# Fitting a nanobody to a GCN5-related N-acetyltransferase

The surface this nanobody covers is a largely helical face of a GCN5-related N-acetyltransferase from Rhodothermales, where charged side chains lie among small and hydrophobic ones. Every structure and every effect on binding described here comes from a prediction model, not from a laboratory test.

Target sequence: MTNERFHRRRRLVETMEHLAEVELPAQAKSDARYPVTEDHCFKRIAFDAAVGRKWDASVQRPFYRYATDEQLATAIDVLRSMREQPDRANALNRKSLSYRRSS

Starting nanobody: EVQLVESGGGVVQPGRSLRLSCAASGFSISGSVMSWVRQAPGKGLEWIGDIFAGGVPVYNPSLKSLVTISRDDSTNTLYLQMNSLRAEDTAIYYCAKITFGDDGATALWGKGTLVTVSS

Backbone model:
Amino acid sequence: MTNERFHRRRRLVETMEHLAEVELPAQAKSDARYPVTEDHCFKRIAFDAAVGRKWDASVQRPFYRYATDEQLATAIDVLRSMREQPDRANALNRKSLSYRRSS
Amino acid sequence: EVQLVESGGGVVQPGRSLRLSCAASGFSISGSVMSWVRQAPGKGLEWIGDIFAGGVPVYNPSLKSLVTISRDDSTNTLYLQMNSLRAEDTAIYYCAKITFGDDGATALWGKGTLVTVSS
């Protein structure tokens, strides 16, 4: 792993964590349009969208370590989409939950 | 030169299906968030759906059963499949590349393609 790729990946992980753990929970607590408020819920939504299914069926836990750089970058785009467009959070959450329904 | 060109619009009869294409140049769609939006005469923009770099679409709930967004990375092309078209689906259809930054989102828009649903 090149020094530049290592630092790029570290920045991606930090960006993802800040969005999911700080920005979105804070915004969701003051905006009733959001369907969830907790960091692990935003992570579930973003990771499922980045993978296209229940994420941990395809990617070993934890996501930040085993996801590809492209999957991590996509998860960041999903988190930013939810930050900028709260209505997207509802659609994305419904899709994420549908991956987990037994029926 | 980053460019989006929609095609496949035209006059179609109610009840028919139509597939729109959006050809991208100057960037790879495989790494981009892409979107379809439409504007009916005298109306505002209506979001149809997004497709993320992993190929997962998310749709406007009111349109979800009527549309399918897909991508073909080998031809750098985004698609919108529309079924059971009605007069109210008459609109200009745009594709867009969405870029998210720290301070918001910006879009690169295509020129649009007109779909007229008429008998």

Residues are numbered sequentially along each chain, not by an antibody scheme. At the start, Val33 in the binder's CDR1 loop rests on target Asp77, and framework Trp47 lies against target Arg88. In CDR2, Asp50 forms a salt bridge with that arginine, Phe52 covers target Asp77, Val78, Ser81 and Leu92, and Val58 meets target Ala91 and Leu92. CDR3 contributes Phe100, Gly101 and Asp102 around target Arg80 and Arg83. Framework Lys64 sits near a like charge, target Arg94.

Each trial makes one swap in the working design, meaning the best binder so far, and is judged against it.

## 1. Phe100Thr

From what the model says, Phe100Thr likely diminishes binding greatly. In CDR3, Phe100 lies against target Asp77, Arg80 and Ser81, whereas with threonine the model cannot place the binder reliably. A short, branched side chain probably cannot cover the surface that the ring does. Phe100 stays.

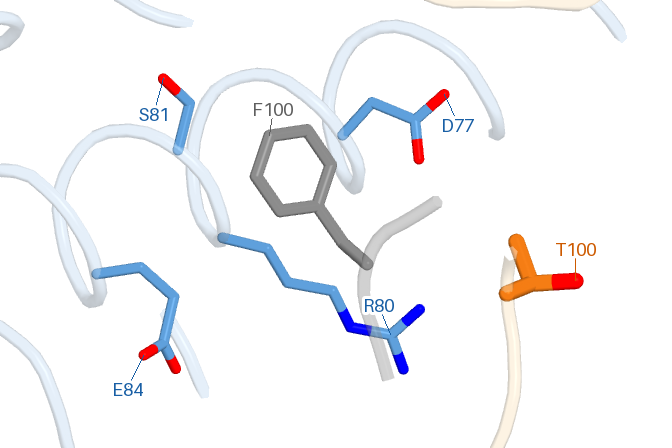
Phe100Thr laid onto the earlier pose, with the old side chain gray, the new one orange, and target Asp77, Arg80, Ser81 and Glu84 blue. These views use one predicted model apiece and draw its polar contacts as dashes; the description keeps to bonds found in a majority of the models.

## 2. Asp102Glu

If Asp102Glu is made, the binder is predicted to bind the target better. Asp102 in CDR3 forms a salt bridge with target Arg80, while glutamate instead makes a backbone hydrogen bond with target Arg83. The charge is unchanged, so the extra methylene may let the loop settle differently. Giving up a salt bridge need not be costly, and Glu102 joins the working design.

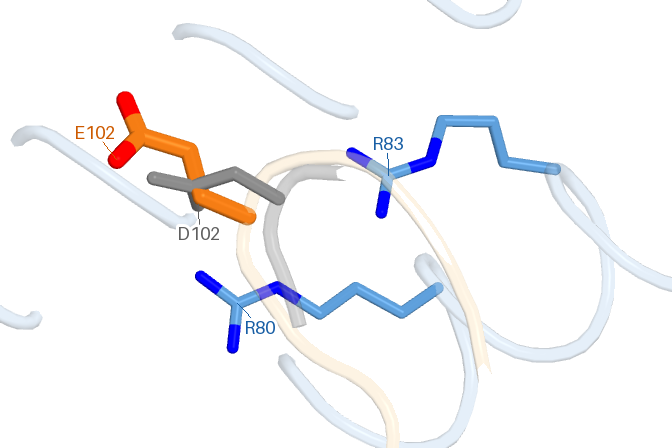
Asp102Glu with target Arg80 and Arg83.

## 3. Phe100Tyr

As for Phe100Tyr, the binder ends up with better predicted binding. In the working design, Phe100 now touches target Arg80, Ser81, Glu84 and Gln85, with a backbone hydrogen bond to Arg80. Tyrosine keeps all of this except the Gln85 contact, and binder Val56 newly meets target Ala49.

A ring tipped with a hydroxyl may suit these polar surroundings, although no new hydrogen bond appears to explain the gain. Tyr100 is carried forward.

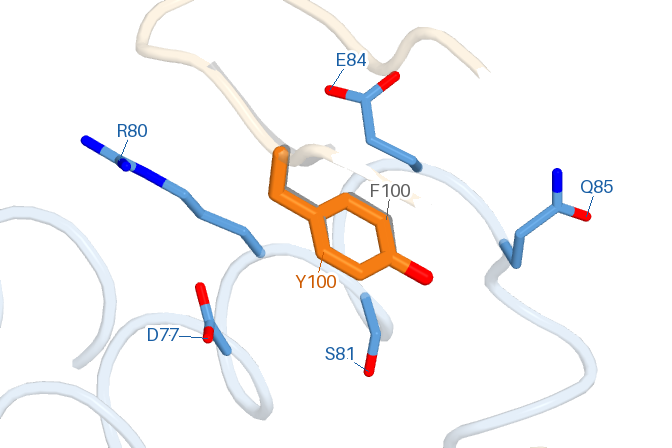
Phe100Tyr among target Asp77, Arg80, Ser81, Glu84 and Gln85.

## 4. Tyr100Arg

Carrying Tyr100Arg, the binder is expected to bind far worse than the working design. Tyrosine's fit against target Arg80, Ser81 and Glu84 gives way to an uncertain complex. Arginine is large, but it is flexible and brings a positive charge toward target Arg80, either of which could make it a poor substitute for the ring. Tyr100 is kept.

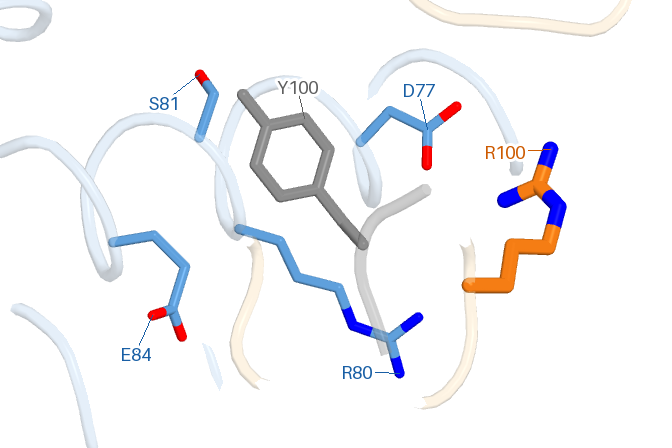
Tyr100Arg laid onto the earlier pose, beside target Asp77, Arg80, Ser81 and Glu84.

## 5. Tyr100Asn

According to the model, Tyr100Asn likely weakens binding sharply. With the ring gone from target Arg80, Ser81 and Glu84, no dependable binding arrangement emerges. Taken with threonine and arginine, asparagine suggests that hydrogen-bonding groups are not enough here and that a broad aromatic face matters. The swap is dropped.

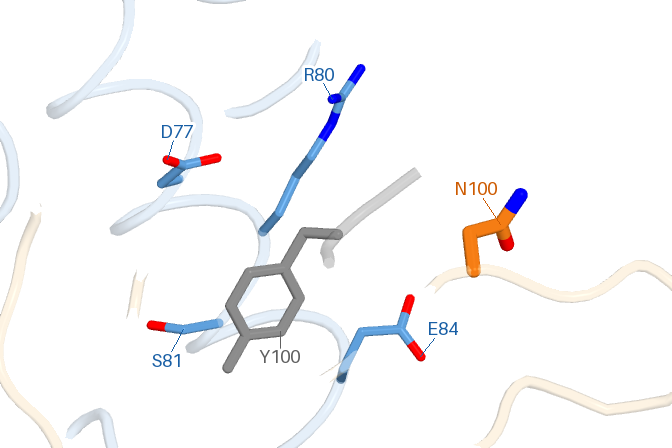
Tyr100Asn overlaid on the earlier pose, with target Asp77, Arg80, Ser81 and Glu84.

## 6. Ala105Ser

If Ala105Ser is made, the model expects the binder to bind worse. Ala105 in CDR3 only grazes target Glu84, whereas serine makes both a backbone and a side-chain hydrogen bond with it. The contacts alone do not explain the loss. One possibility is that the new bonds fail to repay the cost of stripping water from the hydroxyl and carboxylate. Ala105 remains.

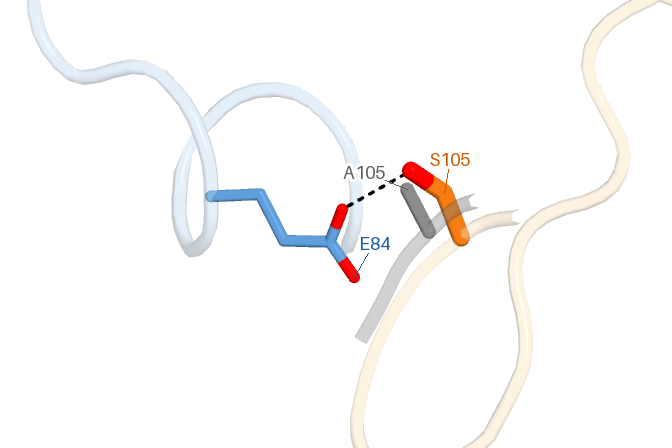
Ala105Ser next to target Glu84.

## 7. Phe52His

As for Phe52His, the binder ends up binding much worse in the prediction. Phe52 in CDR2 presses on target Asp77, Val78 and Ser81, and the histidine variant has no trustworthy placement. Histidine is also aromatic, but it is smaller and more polar, which probably suits the hydrophobic target Val78 poorly. The working design keeps Phe52.

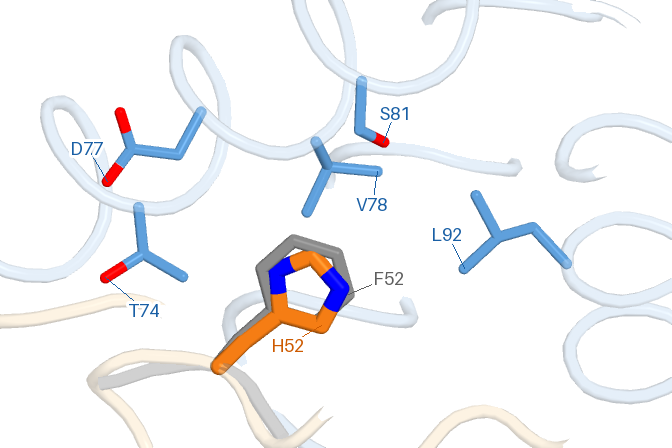
Phe52His laid onto the earlier pose, among target Thr74, Asp77, Val78, Ser81 and Leu92.

## 8. Val58Ile

Carrying Val58Ile, the binder is predicted to bind better than the working design. Val58 in CDR2 touches target Ala91 and Leu92. Isoleucine keeps both and also reaches target Arg88 and Lys95.

Arginine and lysine have long hydrocarbon stems beneath their charged tips, so one more carbon plausibly extends the hydrophobic packing while preserving valine's branched shape. Ile58 is adopted alongside Tyr100 and Glu102.

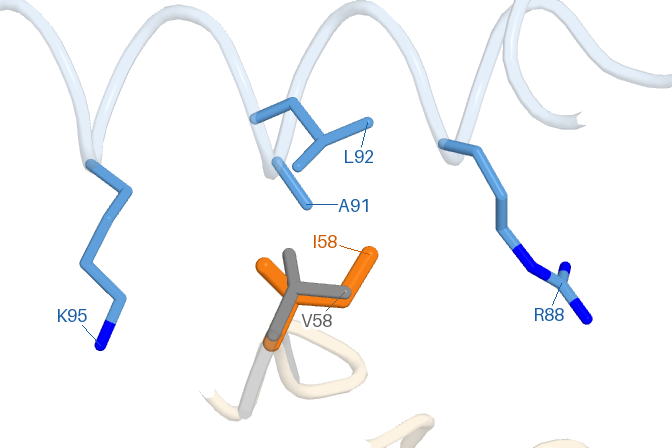
Val58Ile with target Arg88, Ala91, Leu92 and Lys95.

## 9. Asp50Asn

From what the model says, Asp50Asn likely diminishes binding by a wide margin. Asp50 in CDR2 forms a salt bridge with target Arg88. With asparagine, the binder sits differently on the target, and the new side chain merely brushes target Asp77. The two amino acids are nearly the same size, which points to the lost negative charge as the cause. Asp50 is retained.

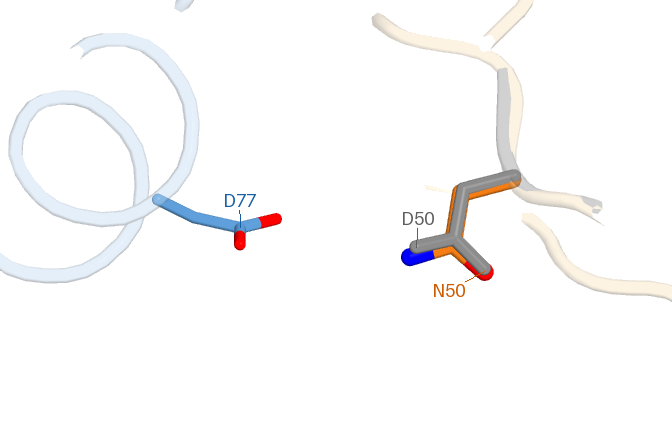
Asp50Asn near target Asp77, with the old binder laid onto the new pose.

## 10. Glu102Arg

If Glu102Arg is made, the binder is expected to bind the target about equally well. Both versions of this CDR3 residue make a backbone hydrogen bond with target Arg83. A contact through the main chain can survive a charge reversal, which suggests that glutamate's earlier advantage over aspartate depends on shape or loop geometry. Glu102 stays in place.

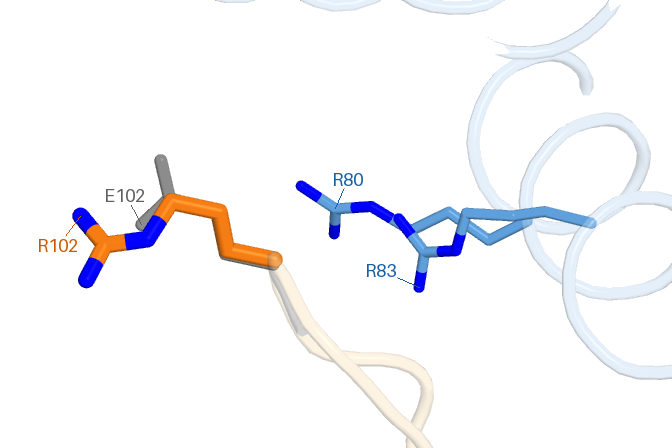
Glu102Arg beside target Arg80 and Arg83.

## 11. Phe52Val

As for Phe52Val, the binder ends up with far weaker computed binding. In the current working design, Phe52 spans target Asp77, Val78, Ser81 and Leu92. With valine, the model is unsure where the binder belongs. Valine is hydrophobic but short, and histidine is a ring but polar, so the site appears to need size and nonpolar character together. Phe52 remains.

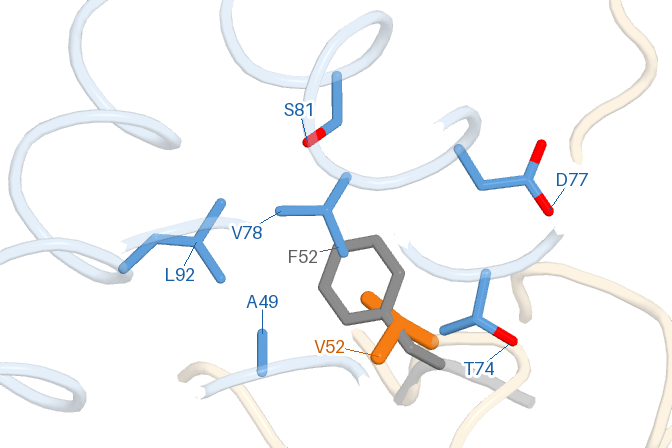
Phe52Val overlaid on the earlier pose, with target Ala49, Thr74, Asp77, Val78, Ser81 and Leu92.

## 12. Gly104Lys

Carrying Gly104Lys, the binder is modelled as binding much like the working design. Glycine and lysine alike make only glancing contact with target Arg83 and Glu84, so this CDR3 position probably has room for a side chain to point into solvent. Binder Pro61 picks up a contact with target Arg94, without evident benefit. The swap is not taken forward.

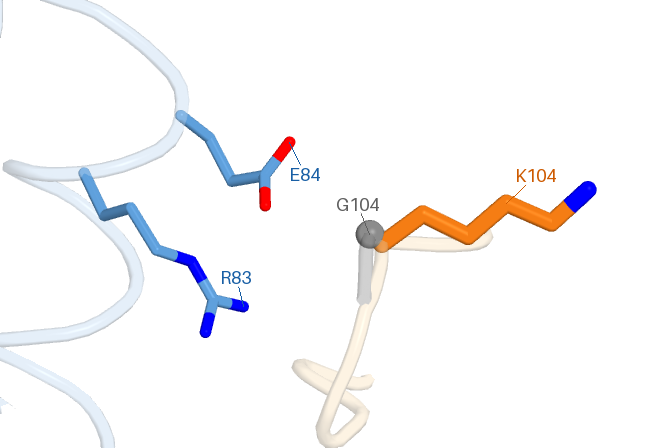
Gly104Lys near target Arg83 and Glu84.

## 13. Asp50Thr

By the model's account, Asp50Thr likely reduces binding severely. The swap removes the charged partner of target Arg88, and no convincing complex is found. Threonine can form hydrogen bonds, but its neutral hydroxyl presumably cannot replace a carboxylate, in line with the asparagine result. Asp50 is kept.

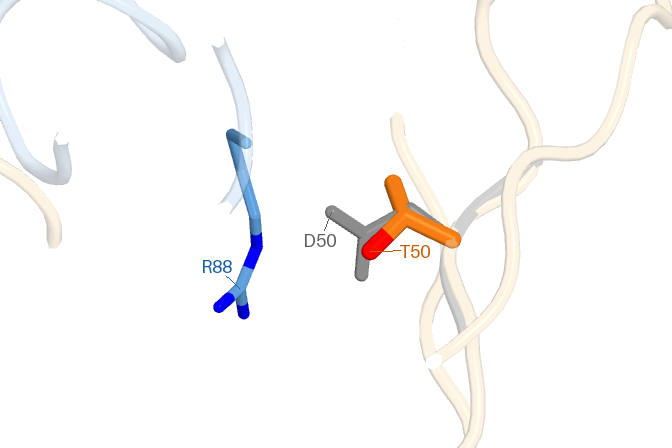
Asp50Thr laid onto the earlier pose, next to target Arg88.

## 14. Ile58Thr

If Ile58Thr is made, the binder is predicted to bind much worse. Ile58 nestles against target Arg88, Ala91, Leu92 and Lys95, while threonine leaves the binder's position in doubt. Threonine has nearly the shape of the original valine, which does support a defined complex. The likely problem is therefore a hydroxyl facing a nonpolar patch, on top of the shorter reach. Ile58 stays.

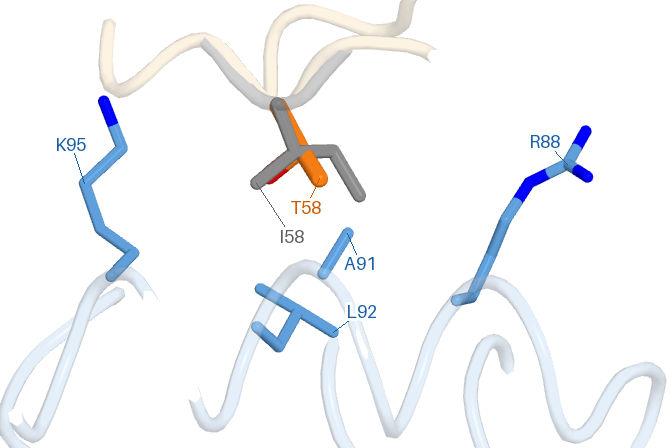
Ile58Thr overlaid on the earlier pose, with target Arg88, Ala91, Leu92 and Lys95.

## 15. Asp50Ile

As for Asp50Ile, the binder ends up binding far worse in the model. Isoleucine cannot form aspartate's salt bridge with target Arg88, and the variant cannot be positioned with any certainty. A hydrophobic replacement fails as the neutral polar ones do, again implicating the missing charge. The working design is unchanged.

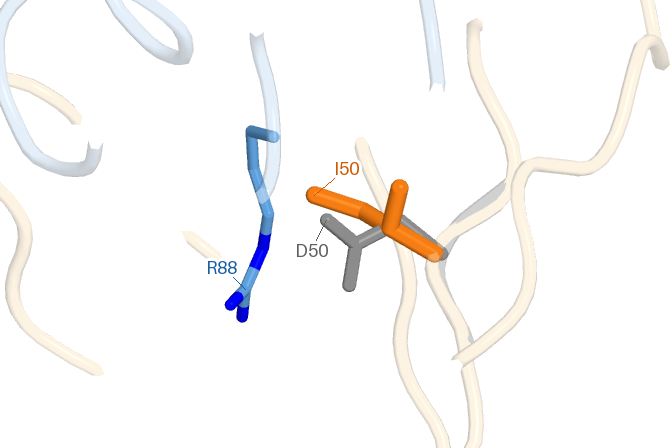
Asp50Ile laid onto the earlier pose, beside target Arg88.

## 16. Pro57Glu

Carrying Pro57Glu, the binder is expected to bind about as well as the working design. Pro57 in CDR2 has a backbone hydrogen bond with target Lys95, and glutamate preserves it without adding a salt bridge. The main chain seems to do the work here, and placing an acid near a lysine does not ensure that they pair. Pro57 is retained.

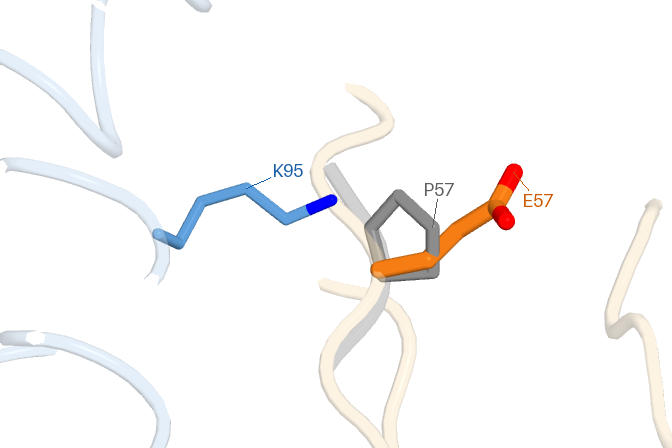
Pro57Glu with target Lys95.

## 17. Ile58Gln

From what the model says, Ile58Gln likely diminishes binding drastically. In place of isoleucine's packing against target Arg88, Ala91, Leu92 and Lys95, there is no reliable interface to inspect. Glutamine has ample length but, like threonine, is polar, which supports the idea that this patch prefers hydrocarbon. Ile58 is kept.

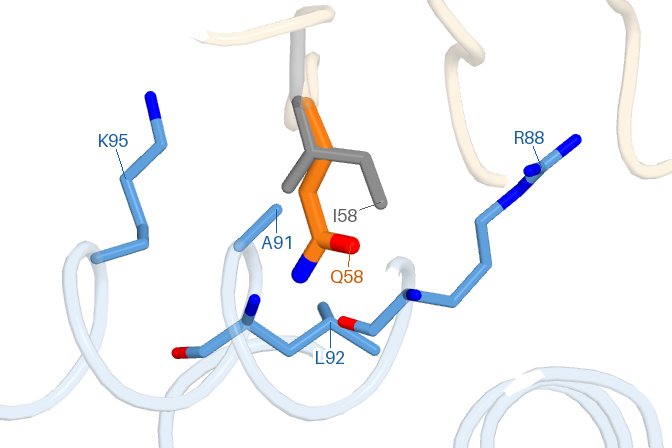
Ile58Gln overlaid on the earlier pose, among target Arg88, Ala91, Leu92 and Lys95.

## The resulting design

The best design overall carries Val58Ile+Phe100Tyr+Asp102Glu. It is predicted to bind far better than the starting nanobody, and the model is confident in its interface.

Final sequence: EVQLVESGGGVVQPGRSLRLSCAASGFSISGSVMSWVRQAPGKGLEWIGDIFAGGVPIYNPSLKSLVTISRDDSTNTLYLQMNSLRAEDTAIYYCAKITYGEDGATALWGKGTLVTVSS

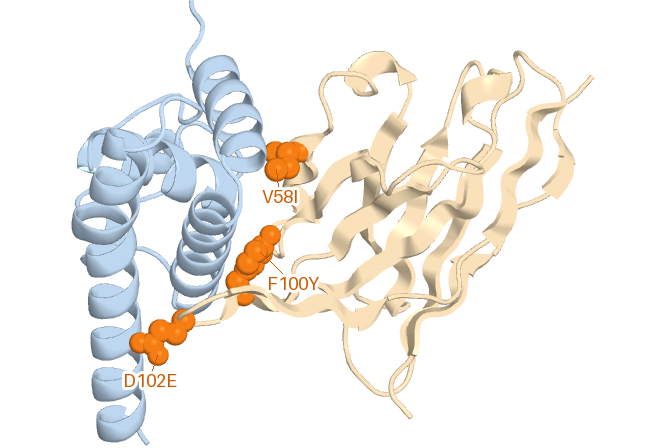
The whole final complex, with the target pale blue, the binder pale orange, and the side chains changed by Val58Ile+Phe100Tyr+Asp102Glu as orange spheres.

## What this target wants from a binder

The predictions favor an interface carried by binder positions 50, 52, 58 and 100. Position 50 calls for a negative charge, supplied by aspartate, to pair with target Arg88. Position 52 calls for a large nonpolar side chain, here phenylalanine, over target Val78 and Leu92. Position 58 suits a branched hydrocarbon against target Ala91 and Leu92, with isoleucine ahead of valine. Position 100 suits an aromatic ring along target Arg80, Ser81 and Glu84, with tyrosine ahead of phenylalanine.

Backbone hydrogen bonds support these anchors, linking binder residues 100 to 102 with target Arg80 and Arg83, and binder residue 57 with target Lys95. At binder position 102, glutamate is favored over aspartate, and arginine does about as well as glutamate. Glutamate at 57 and lysine at 104 are tolerated without predicted gain. Binder Val33 and Trp47 also touch the target, but their preferences are untested.

The predictions argue against neutralizing binder position 50, putting small or polar residues at 52, introducing polarity at 58, or removing the ring at 100. They also favor alanine over serine at 105, despite the hydrogen bonds that serine adds.